Designing an antibody Fv against signal recognition particle 19 kDa protein

A loop glutamate, ringed by the antibody's histidine and arginines, marks this site on the signal recognition particle 19 kDa protein of Aciduliprofundum. Around it lie more acidic side chains, hydrophobic strand residues and part of a helix. All structures here are computer models, and every binding effect is predicted from them rather than measured.

Target sequence: MSVIIYPAYFNIHYSRKQGRRVPKNLAFDPKLETIAKAARELGYEVEIEPDKRYPRFWWSERGRIIIDTDEPKNEVIKKIARKIRNV

Starting Fv: VH: EVQLQQSGAELVKPGASVKLSCTASGFSITYIGMHWVKQRPEQGLEWIGRIIAVKSNTKYDPKFQGKATITADTSSNAAYLQLSSLTSEDTAVYFCARYDDLLDYWGQGTLVTVSS VL: DIVLTQSPASLAVSLGQRATISCRASESVTSDDVRLLHWYQQKPGQPPKLLIYRASNLQSGIPTRFSGSGSRTDFTLTINPVEADDVATYYCQQSFRTIRAFGGGTKLEIK

Structure prediction before any mutation:
Amino acid sequence: MSVIIYPAYFNIHYSRKQGRRVPKNLAFDPKLETIAKAARELGYEVEIEPDKRYPRFWWSERGRIIIDTDEPKNEVIKKIARKIRNV
Amino acid sequence: EVQLQQSGAELVKPGASVKLSCTASGFSITYIGMHWVKQRPEQGLEWIGRIIAVKSNTKYDPKFQGKATITADTSSNAAYLQLSSLTSEDTAVYFCARYDDLLDYWGQGTLVTVSS
Amino acid sequence: DIVLTQSPASLAVSLGQRATISCRASESVTSDDVRLLHWYQQKPGQPPKLLIYRASNLQSGIPTRFSGSGSRTDFTLTINPVEADDVATYYCQQSFRTIRAFGGGTKLEIK
């Protein structure tokens, strides 16, 4: 199963309405490369689309990550956030 | 430069086991999926499975469970494919490939011939 | 497990003409708008070589006469114009599921 991860999910400067999907204490100023590196260190295979934007969020950062996992998307998001935040 | 160097051809008897190697250079396999693909003579490609070394995270096609065992050694920067209880159906070329975003680099293949 | 069905199994095309190869997946290989279907070329005695990734993106070093299209379950590789160097077998491959799958292959020959 593949889950699609957007940098906006972690962006400390975004509201939940603007696409953030983690609490602010797990949020940060996202970089695509940092998210991809964390996912690989957690043992996921990843694909990177560096210039894609979702049309619904045209104002967000470029890029997205495709993660090969059977885990629920919300759990993957939290694991990546905790890994990057070192908690 | 990224390269995957596979071990040499194997001639083995039915019922034996064989262990093939795929040594990576130009990158570390630690966080990269190392995939194995079988191709019988004049046949198509069959995905066997892959390993991500950092957590020994393996996945196999059900057709190869019990036949194939994939391992990795980060100190030698190599992935391995062990095939057990060999039959004539296991006569094939076995490729390794790395998964860095895509299956972008492939080894040269190792021919395994199972004959009496 | 996802089954990829390629058609035709073999194809003979005159030099300079268009070749069209189909790949049908048993279930959608598209997540959001990401199409996790790839195309490989394999010449005899060689490992496979990536041509097209994520349905329509041309891999570095691959001629623009190769193109890909499609979505969900139905995908197409197009070679136009066909050249002598294109004699090979072509495979589709999905990365939508952790258990990967290849299509059965399409052998391209020159008429």
């Amino acid at each position: 199963m593949s889950v699609i991860i957007y940098p906006a999910y972690f962006n400390i400067h975004y509201s939940r309405k603007q696409g953030r999907r983690v609490p602010k204490n797990l949020a940060f100023d996202p970089k695509l490369e940092t998210i991809a590196k964390a996912a690989r260190e957690l043992g996921y295979e990843v694909e990177i689309e560096p210039d894609k934007r979702y049309p619904r969020f045209w104002w967000s950062e470029r890029g997205r990550i495709i993660i090969d996992t059977d885990e629920p998307k919300n759990e993957v998001i939290k694991k990546i956030a905790r890994k990057i935040r070192n908690v | 430069e990224v390269q995957l160097q596979q071990s040499g051809a194997e001639l083995v008897k039915p019922g034996a086991s064989v262990k093939l190697s795929c040594t990576a250079s130009g990158f570390s396999i630690t966080y990269i999926g190392m995939h194995w693909v079988k191709q019988r003579p004049e046949q198509g490609l069959e995905w066997i499975g892959r390993i991500i070394a950092v957590k020994s995270n393996t996945k196999y096609d059900p057709k190869f469970q019990g036949k194939a065992t994939i391992t990795a050694d980060t100190s030698s920067n190599a992935a391995y494919l062990q095939l057990s209880s060999l039959t004539s159906e296991d006569t094939a070329v076995y490729f390794c490939a790395r998964y860095d975003d895509l299956l972008d680099y492939w080894g040269q293949g190792t021919l395994v011939t199972v004959s009496s | 497990d996802i089954v990829l069905t390629q058609s035709p199994a073999s194809l003979a095309v005159s030099l300079g003409q268009r070749a069209t190869i189909s790949c049908r997946a048993s279930e959608s290989v598209t997540s959001d708008d990401v199409r996790l279907l790839h195309w490989y070329q394999q010449k005899p005695g060689q490992p496979p070589k990536l041509l097209i990734y994520r349905a329509s993106n041309l891999q570095s070093g691959i001629p623009t006469r190769f193109s890909g299209s499609g979505s969900r379950t139905d995908f197409t590789l197009t070679i136009n114009p066909v050249e002598a160097d294109d004699v090979a077998t072509y495979y589709c491959q999905q990365s939508f599921r952790t258990i990967r799958a290849f299509g059965g292959g399409t052998k391209l020959e020159i008429k």

Binder residues carry H: for the heavy chain or L: for the light chain, while target residues, such as that glutamate, Glu45, have no prefix. Numbering is sequential along each chain and follows no antibody scheme. Each step makes a substitution in the incumbent, the best design so far, and is judged against it.

Step 1. Is the H:Y99N variant predicted to bind the target more strongly? No, it appears to bind far more weakly. In CDR-H3, H:Tyr99 lies against Glu45 and Glu47 and hydrogen-bonds to Glu47. With asparagine, the complex cannot be modelled reliably. The shorter side chain can still donate a hydrogen bond, but probably lacks the reach and flat surface of a ring.

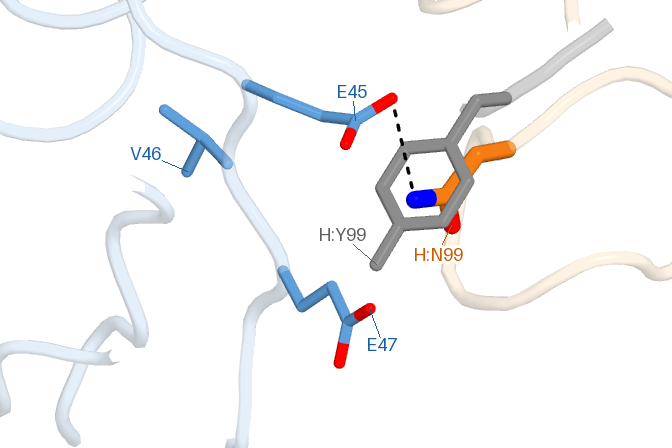
H:Y99N beside Glu45, Val46 and Glu47, with the old side chain gray, the new one orange and target residues blue. The close-ups each come from a single predicted structure, whose polar contacts are dashed; the discussion ignores those that don't recur across predictions.

Step 2. How does L:R97P change predicted affinity? It probably lowers it sharply. L:Arg97 in CDR-L3 only grazes Met1 and Asp68, so its contacts hardly explain why the variant's placement becomes uncertain. Proline restricts the backbone and may distort a loop whose neighboring residues hydrogen-bond to Met1, Ser2 and Asp68.

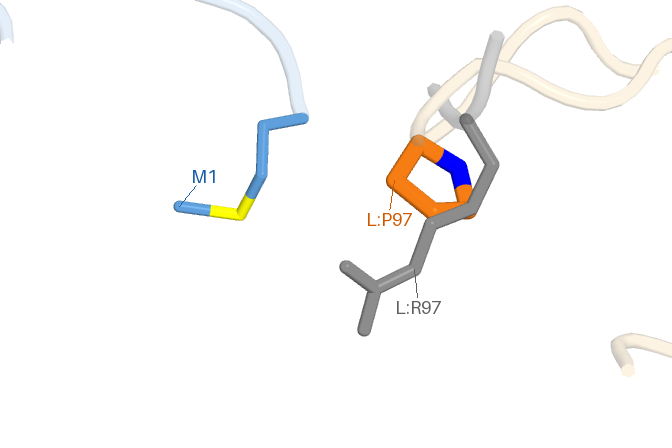
L:R97P near Met1.

Step 3. Is the modelled interaction likely to be reinforced by H:I52K? No, it is likely to be badly undermined. H:Ile52 in CDR-H2 rests on Gly43 and Glu45, and the lysine variant finds no convincing fit. A positive charge near Glu45 looks attractive, but this spot seems to need the compact, nonpolar surface of isoleucine.

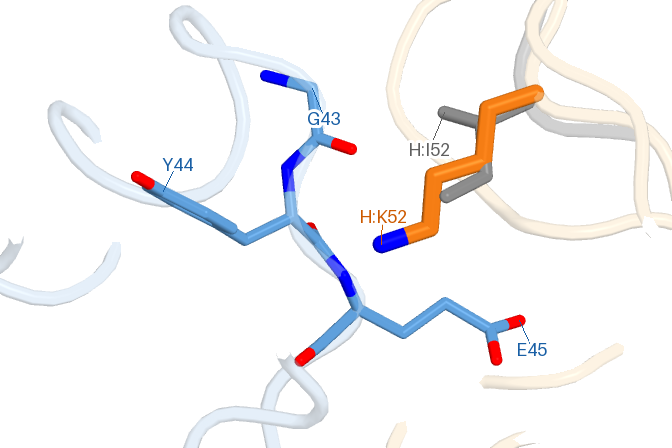
H:I52K, overlaid on the earlier design's pose, with Gly43, Tyr44 and Glu45.

Step 4. What happens to predicted binding in the L:D32Y variant? It likely goes down steeply. L:Asp32 in CDR-L1 sits against Ile4, and tyrosine leaves the binding arrangement in doubt. Although a ring could suit a hydrophobic neighbor, it may be too bulky here or upset the shape of the loop.

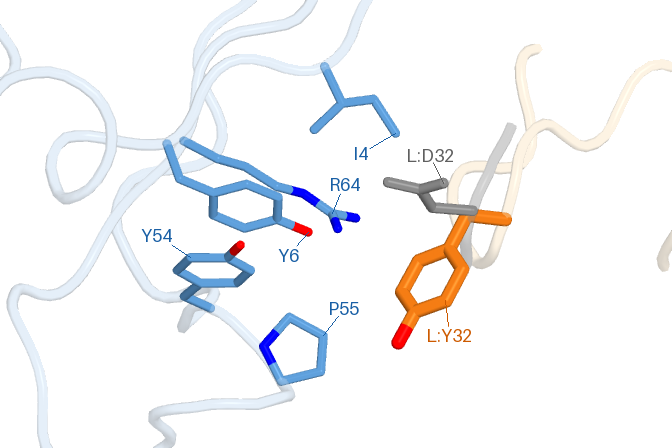
L:D32Y among Ile4, Tyr6, Tyr54, Pro55 and Arg64.

Step 5. What consequence does L:R100A have for binding? Binding is expected to become much weaker. From CDR-L3, L:Arg100 forms salt bridges with Glu45 and Asp68. Alanine has neither the charge nor the length for this, and no dependable model results. The arginine probably anchors the binder on this acidic pair.

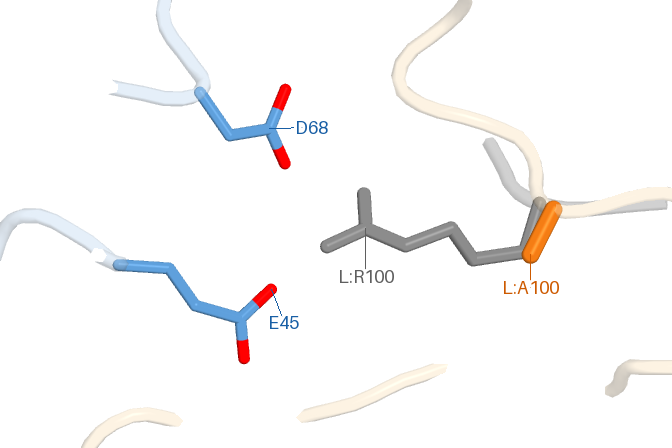
L:R100A facing Glu45 and Asp68.

Step 6. Briefly: H:V54A and binding? It is predicted to impair it. H:Val54 in CDR-H2 just brushes Arg40, Glu41 and Gly43, yet trimming it makes the docking uncertain. Such faint contacts do not explain the loss, though valine may help support its loop.

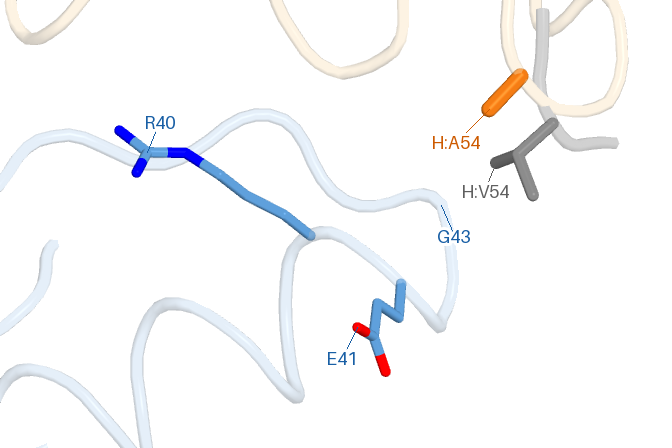
H:V54A near Arg40, Glu41 and Gly43.

Step 7. Is the H:D101E variant predicted to bind more strongly? No, it appears comparable. H:Asp101 in CDR-H3 hydrogen-bonds to the Ile48 backbone but presses against the similarly charged Glu47. The longer glutamate reaches Arg40 for a salt bridge and lies against Glu47 and Ile48. However, the backbone hydrogen bond goes, as does the one from L:Ser95 to Glu47. Gains and losses seem to cancel, and the incumbent stays.

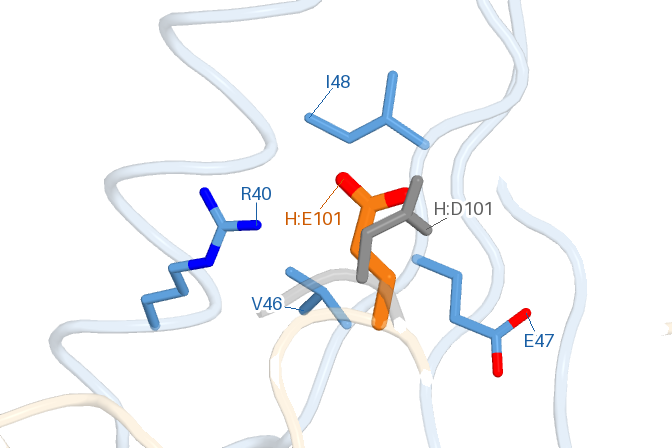
H:D101E with Arg40, Val46, Glu47 and Ile48.

Step 8. How does L:V34W change predicted affinity? It probably lowers it greatly. L:Val34 in CDR-L1 nestles against Ile4 and Ile66, a hydrophobic patch on the target's strands. Tryptophan yields no trustworthy complex, plausibly because its large ring system cannot fit where valine does.

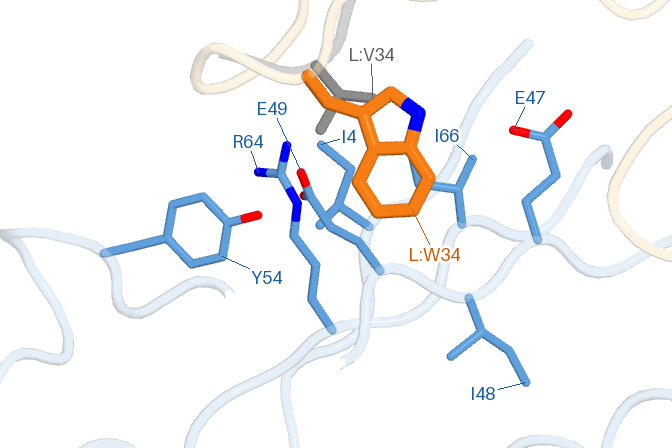
L:V34W amid Ile4, Glu47, Ile48, Glu49, Tyr54, Arg64 and Ile66.

Step 9. Is the modelled interaction likely to be reinforced by L:V34I? No, it is likely undermined, though less severely than by tryptophan. Isoleucine keeps valine's branched, nonpolar character and adds just one carbon, yet it too cannot be placed with confidence. Together, these substitutions suggest that the fit against Ile4 and Ile66 leaves little spare room.

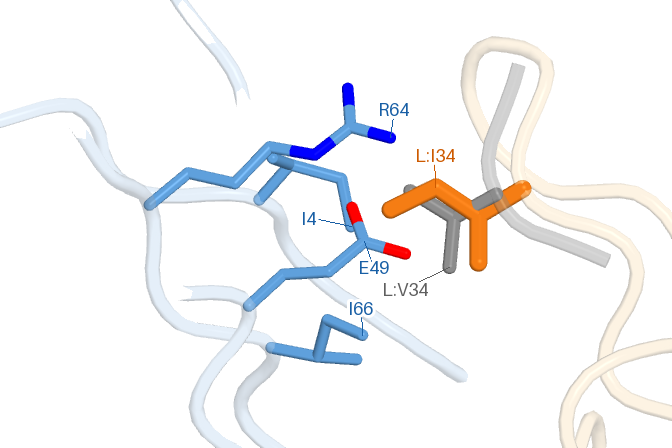
L:V34I with Ile4, Glu49, Arg64 and Ile66.

Step 10. What happens to predicted binding in the H:L102F variant? It likely stays put. H:Leu102 in CDR-H3 only skims Glu47, and phenylalanine makes no lasting contact with the target. Elsewhere, the close approach of like charges between H:Asp101 and Glu47 disappears, but so does the hydrogen bond from L:Arg54 to the Ile48 backbone. The position looks peripheral, and leucine is retained.

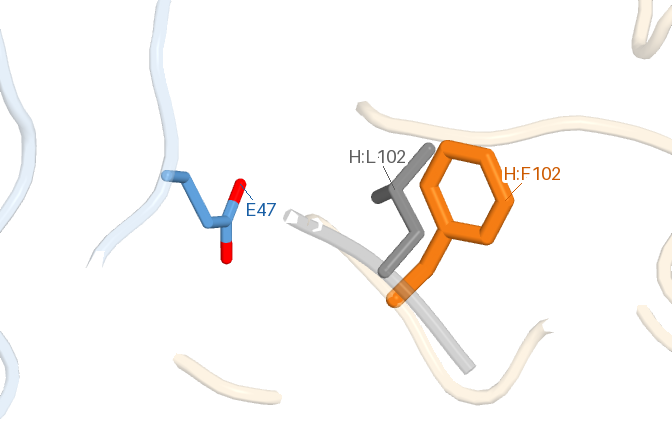
H:L102F near Glu47.

Step 11. What consequence does H:R50D have for binding? Binding is expected to become weaker. H:Arg50 in CDR-H2 makes a salt bridge with Glu45, and with aspartate the models settle on no clear arrangement. Reversing the charge presumably turns attraction into repulsion.

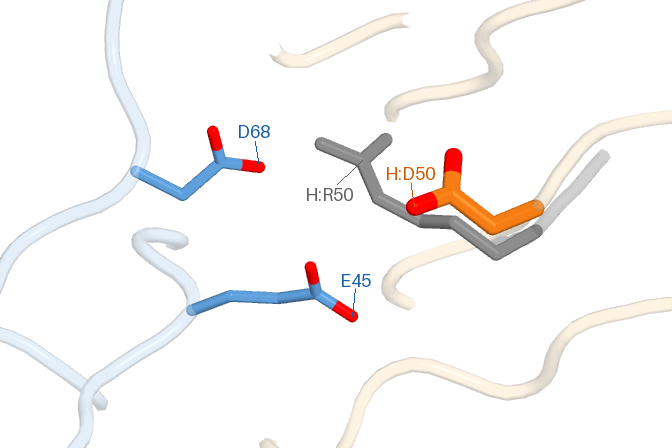
H:R50D facing Glu45 and Asp68.

Step 12. Briefly: L:L36S and binding? It is predicted to impair it. L:Leu36 in CDR-L1 covers Ile66, whereas the small, polar serine merely grazes Ser2. Hydrogen bonds also vanish from L:Ser31 to the Ser2 backbone, L:Arg54 to the Ile48 backbone and L:Ser95 to Glu47. Leucine's nonpolar bulk seems to steady the surrounding light-chain contacts.

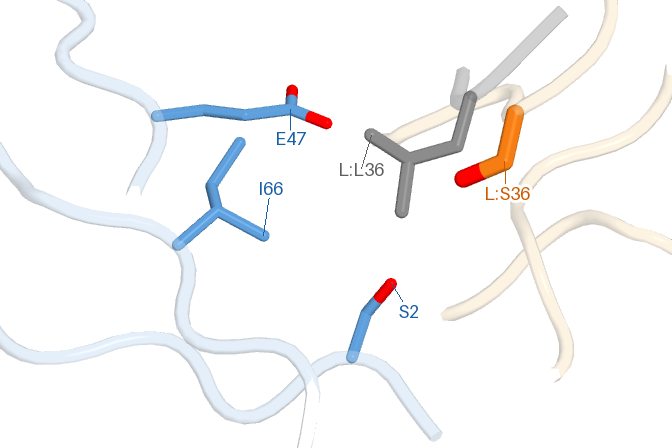
L:L36S with Ser2, Glu47 and Ile66.

Step 13. Is the H:D101N variant predicted to bind more strongly? Yes, it appears to. Asparagine keeps aspartate's contact with Glu47 and its hydrogen bond to the Ile48 backbone, without the negative charge. Elsewhere, H:Lys55 now rests on Leu42 and L:Asp32 hydrogen-bonds to Tyr6. Unlike glutamate in step 7, the amide preserves size while removing charge, which probably explains the gain. This variant becomes the incumbent.

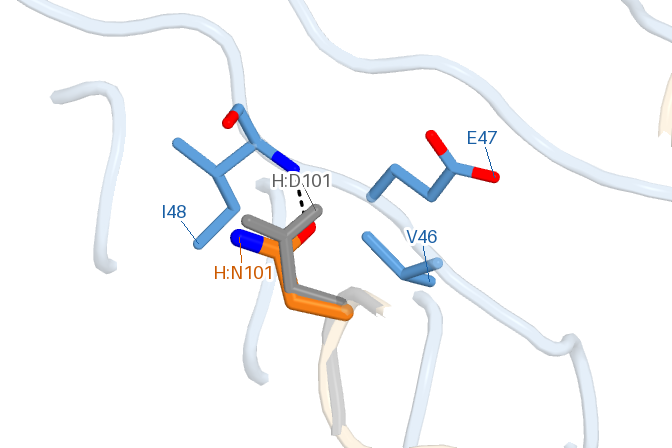
H:D101N beside Val46, Glu47 and Ile48.

Step 14. How does H:R50K change predicted affinity? It probably raises it. Arginine pairs with Glu45 alone, while lysine lies along Glu45 and forms salt bridges with both it and Asp68. L:Thr98 also gains a hydrogen bond to Asp70. With step 11, this suggests that the position needs a positive charge and that the slimmer lysine places it better. The new incumbent carries H:R50K/H:D101N.

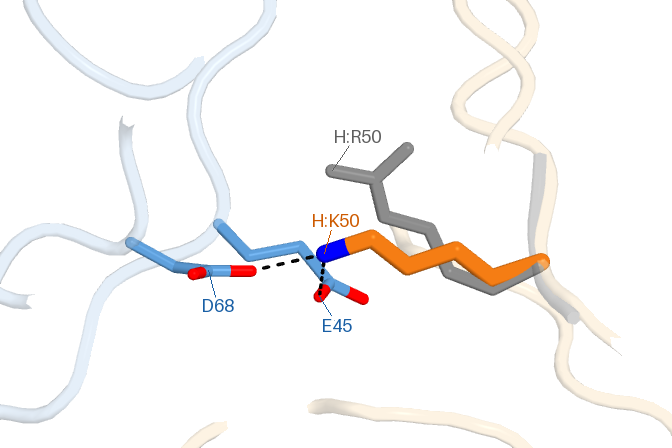
H:R50K facing Glu45 and Asp68.

Step 15. Is the modelled interaction likely to be reinforced by L:R54F? No, it is likely undermined. L:Arg54 in CDR-L2 forms salt bridges with Glu47 and Glu49 and leans on Glu49 and Ile66. Phenylalanine touches all these residues but offers no charge. L:Phe96 gains a backbone hydrogen bond with Met1, while H:Asn101 loses its bond to Ile48 and L:Val34 leaves Ile66. Packing apparently cannot replace the charge pairing.

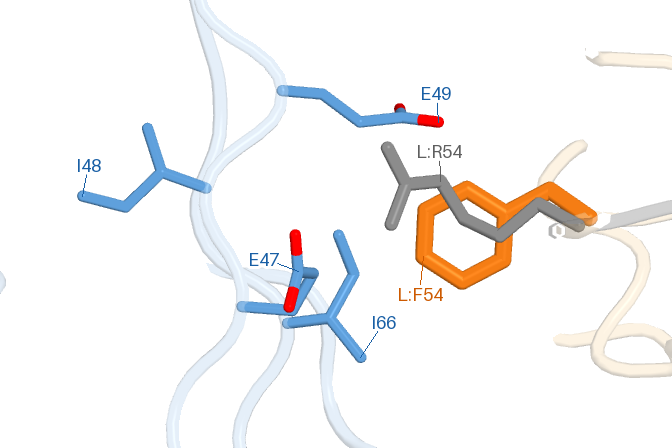
L:R54F with Glu47, Ile48, Glu49 and Ile66.

Step 16. What happens to predicted binding in the L:R54T variant? It likely goes down. Threonine offers only a hydrogen bond to Glu49 in place of arginine's salt bridges and packing. H:His35 now packs against Glu45, H:Leu102 meets Glu47 and L:Asp32 pairs with Lys73, but L:Asp33 loses its salt bridge to Arg64 and L:Val34 again leaves Ile66. Both neutral replacements thus point to a need for a long, positive side chain.

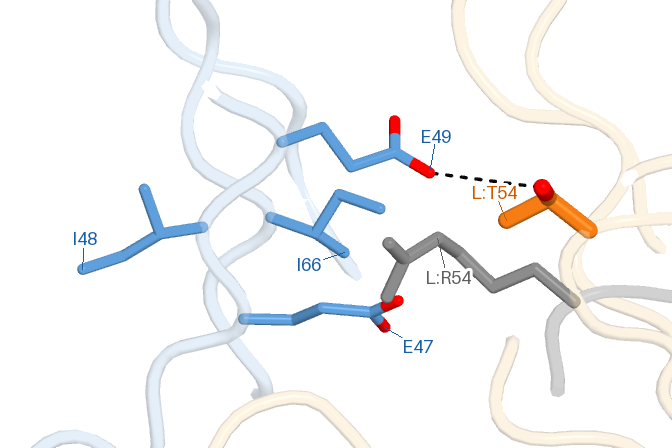
L:R54T with Glu47, Ile48, Glu49 and Ile66.

Step 17. What consequence does H:Y99H have for binding? Binding is expected to become stronger. Like tyrosine, histidine lies against Glu45 and Glu47 and hydrogen-bonds to Glu47, so the contacts alone do not explain the gain. It keeps the flat ring that asparagine lacks in step 1, and a smaller, more polar ring may suit these acidic neighbors. The substitution joins the incumbent.

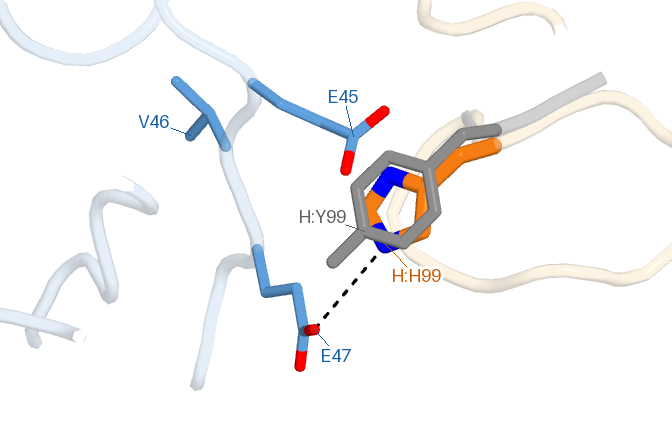
H:Y99H beside Glu45, Val46 and Glu47.

The best design overall carries H:R50K/H:Y99H/H:D101N. Its interface is modelled with confidence, and it is predicted to bind far better than the starting Fv.

Final Fv: VH: EVQLQQSGAELVKPGASVKLSCTASGFSITYIGMHWVKQRPEQGLEWIGKIIAVKSNTKYDPKFQGKATITADTSSNAAYLQLSSLTSEDTAVYFCARHDNLLDYWGQGTLVTVSS VL: DIVLTQSPASLAVSLGQRATISCRASESVTSDDVRLLHWYQQKPGQPPKLLIYRASNLQSGIPTRFSGSGSRTDFTLTINPVEADDVATYYCQQSFRTIRAFGGGTKLEIK

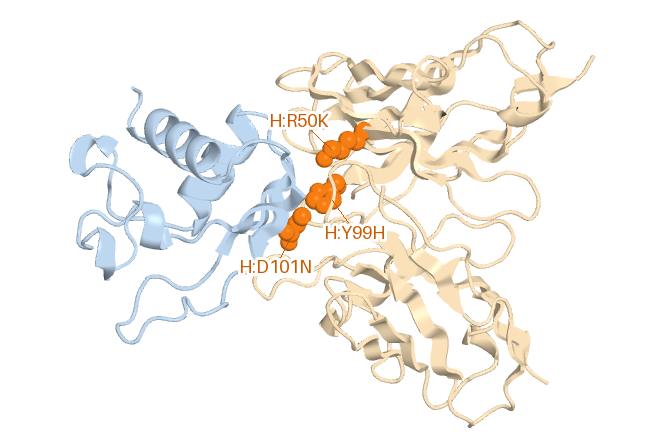
The final complex, with the target pale blue, the binder pale orange and side chains that differ from the start as orange spheres.

What does this target want from a binder? Above all, the predictions favor well-placed partners for its acidic residues: lysine at H:50 and arginine at L:100 for Glu45 and Asp68, and arginine at L:54 for Glu47 and Glu49. Beside Glu47, they prefer a hydrogen-bonding ring at H:99, histidine over tyrosine, and a neutral amide at H:101 that reaches the Ile48 backbone.

They also favor closely fitted nonpolar side chains: valine at L:34 against Ile4 and Ile66, leucine at L:36 against Ile66, and isoleucine at H:52 against Gly43 and Glu45. The salt bridges from H:Asp100 to Arg40, H:Lys59 to Asp70 and L:Asp33 to Arg64 appear in both the starting and final models, though no step tests them directly.

The predictions argue against removing or reversing the positive charges at H:50, L:54 and L:100, adding bulk at L:32 or L:34, shrinking L:36, and placing lysine at H:52 or asparagine at H:99. Even lightly touching positions call for care, since proline at L:97 and alanine at H:54 are both expected to weaken binding.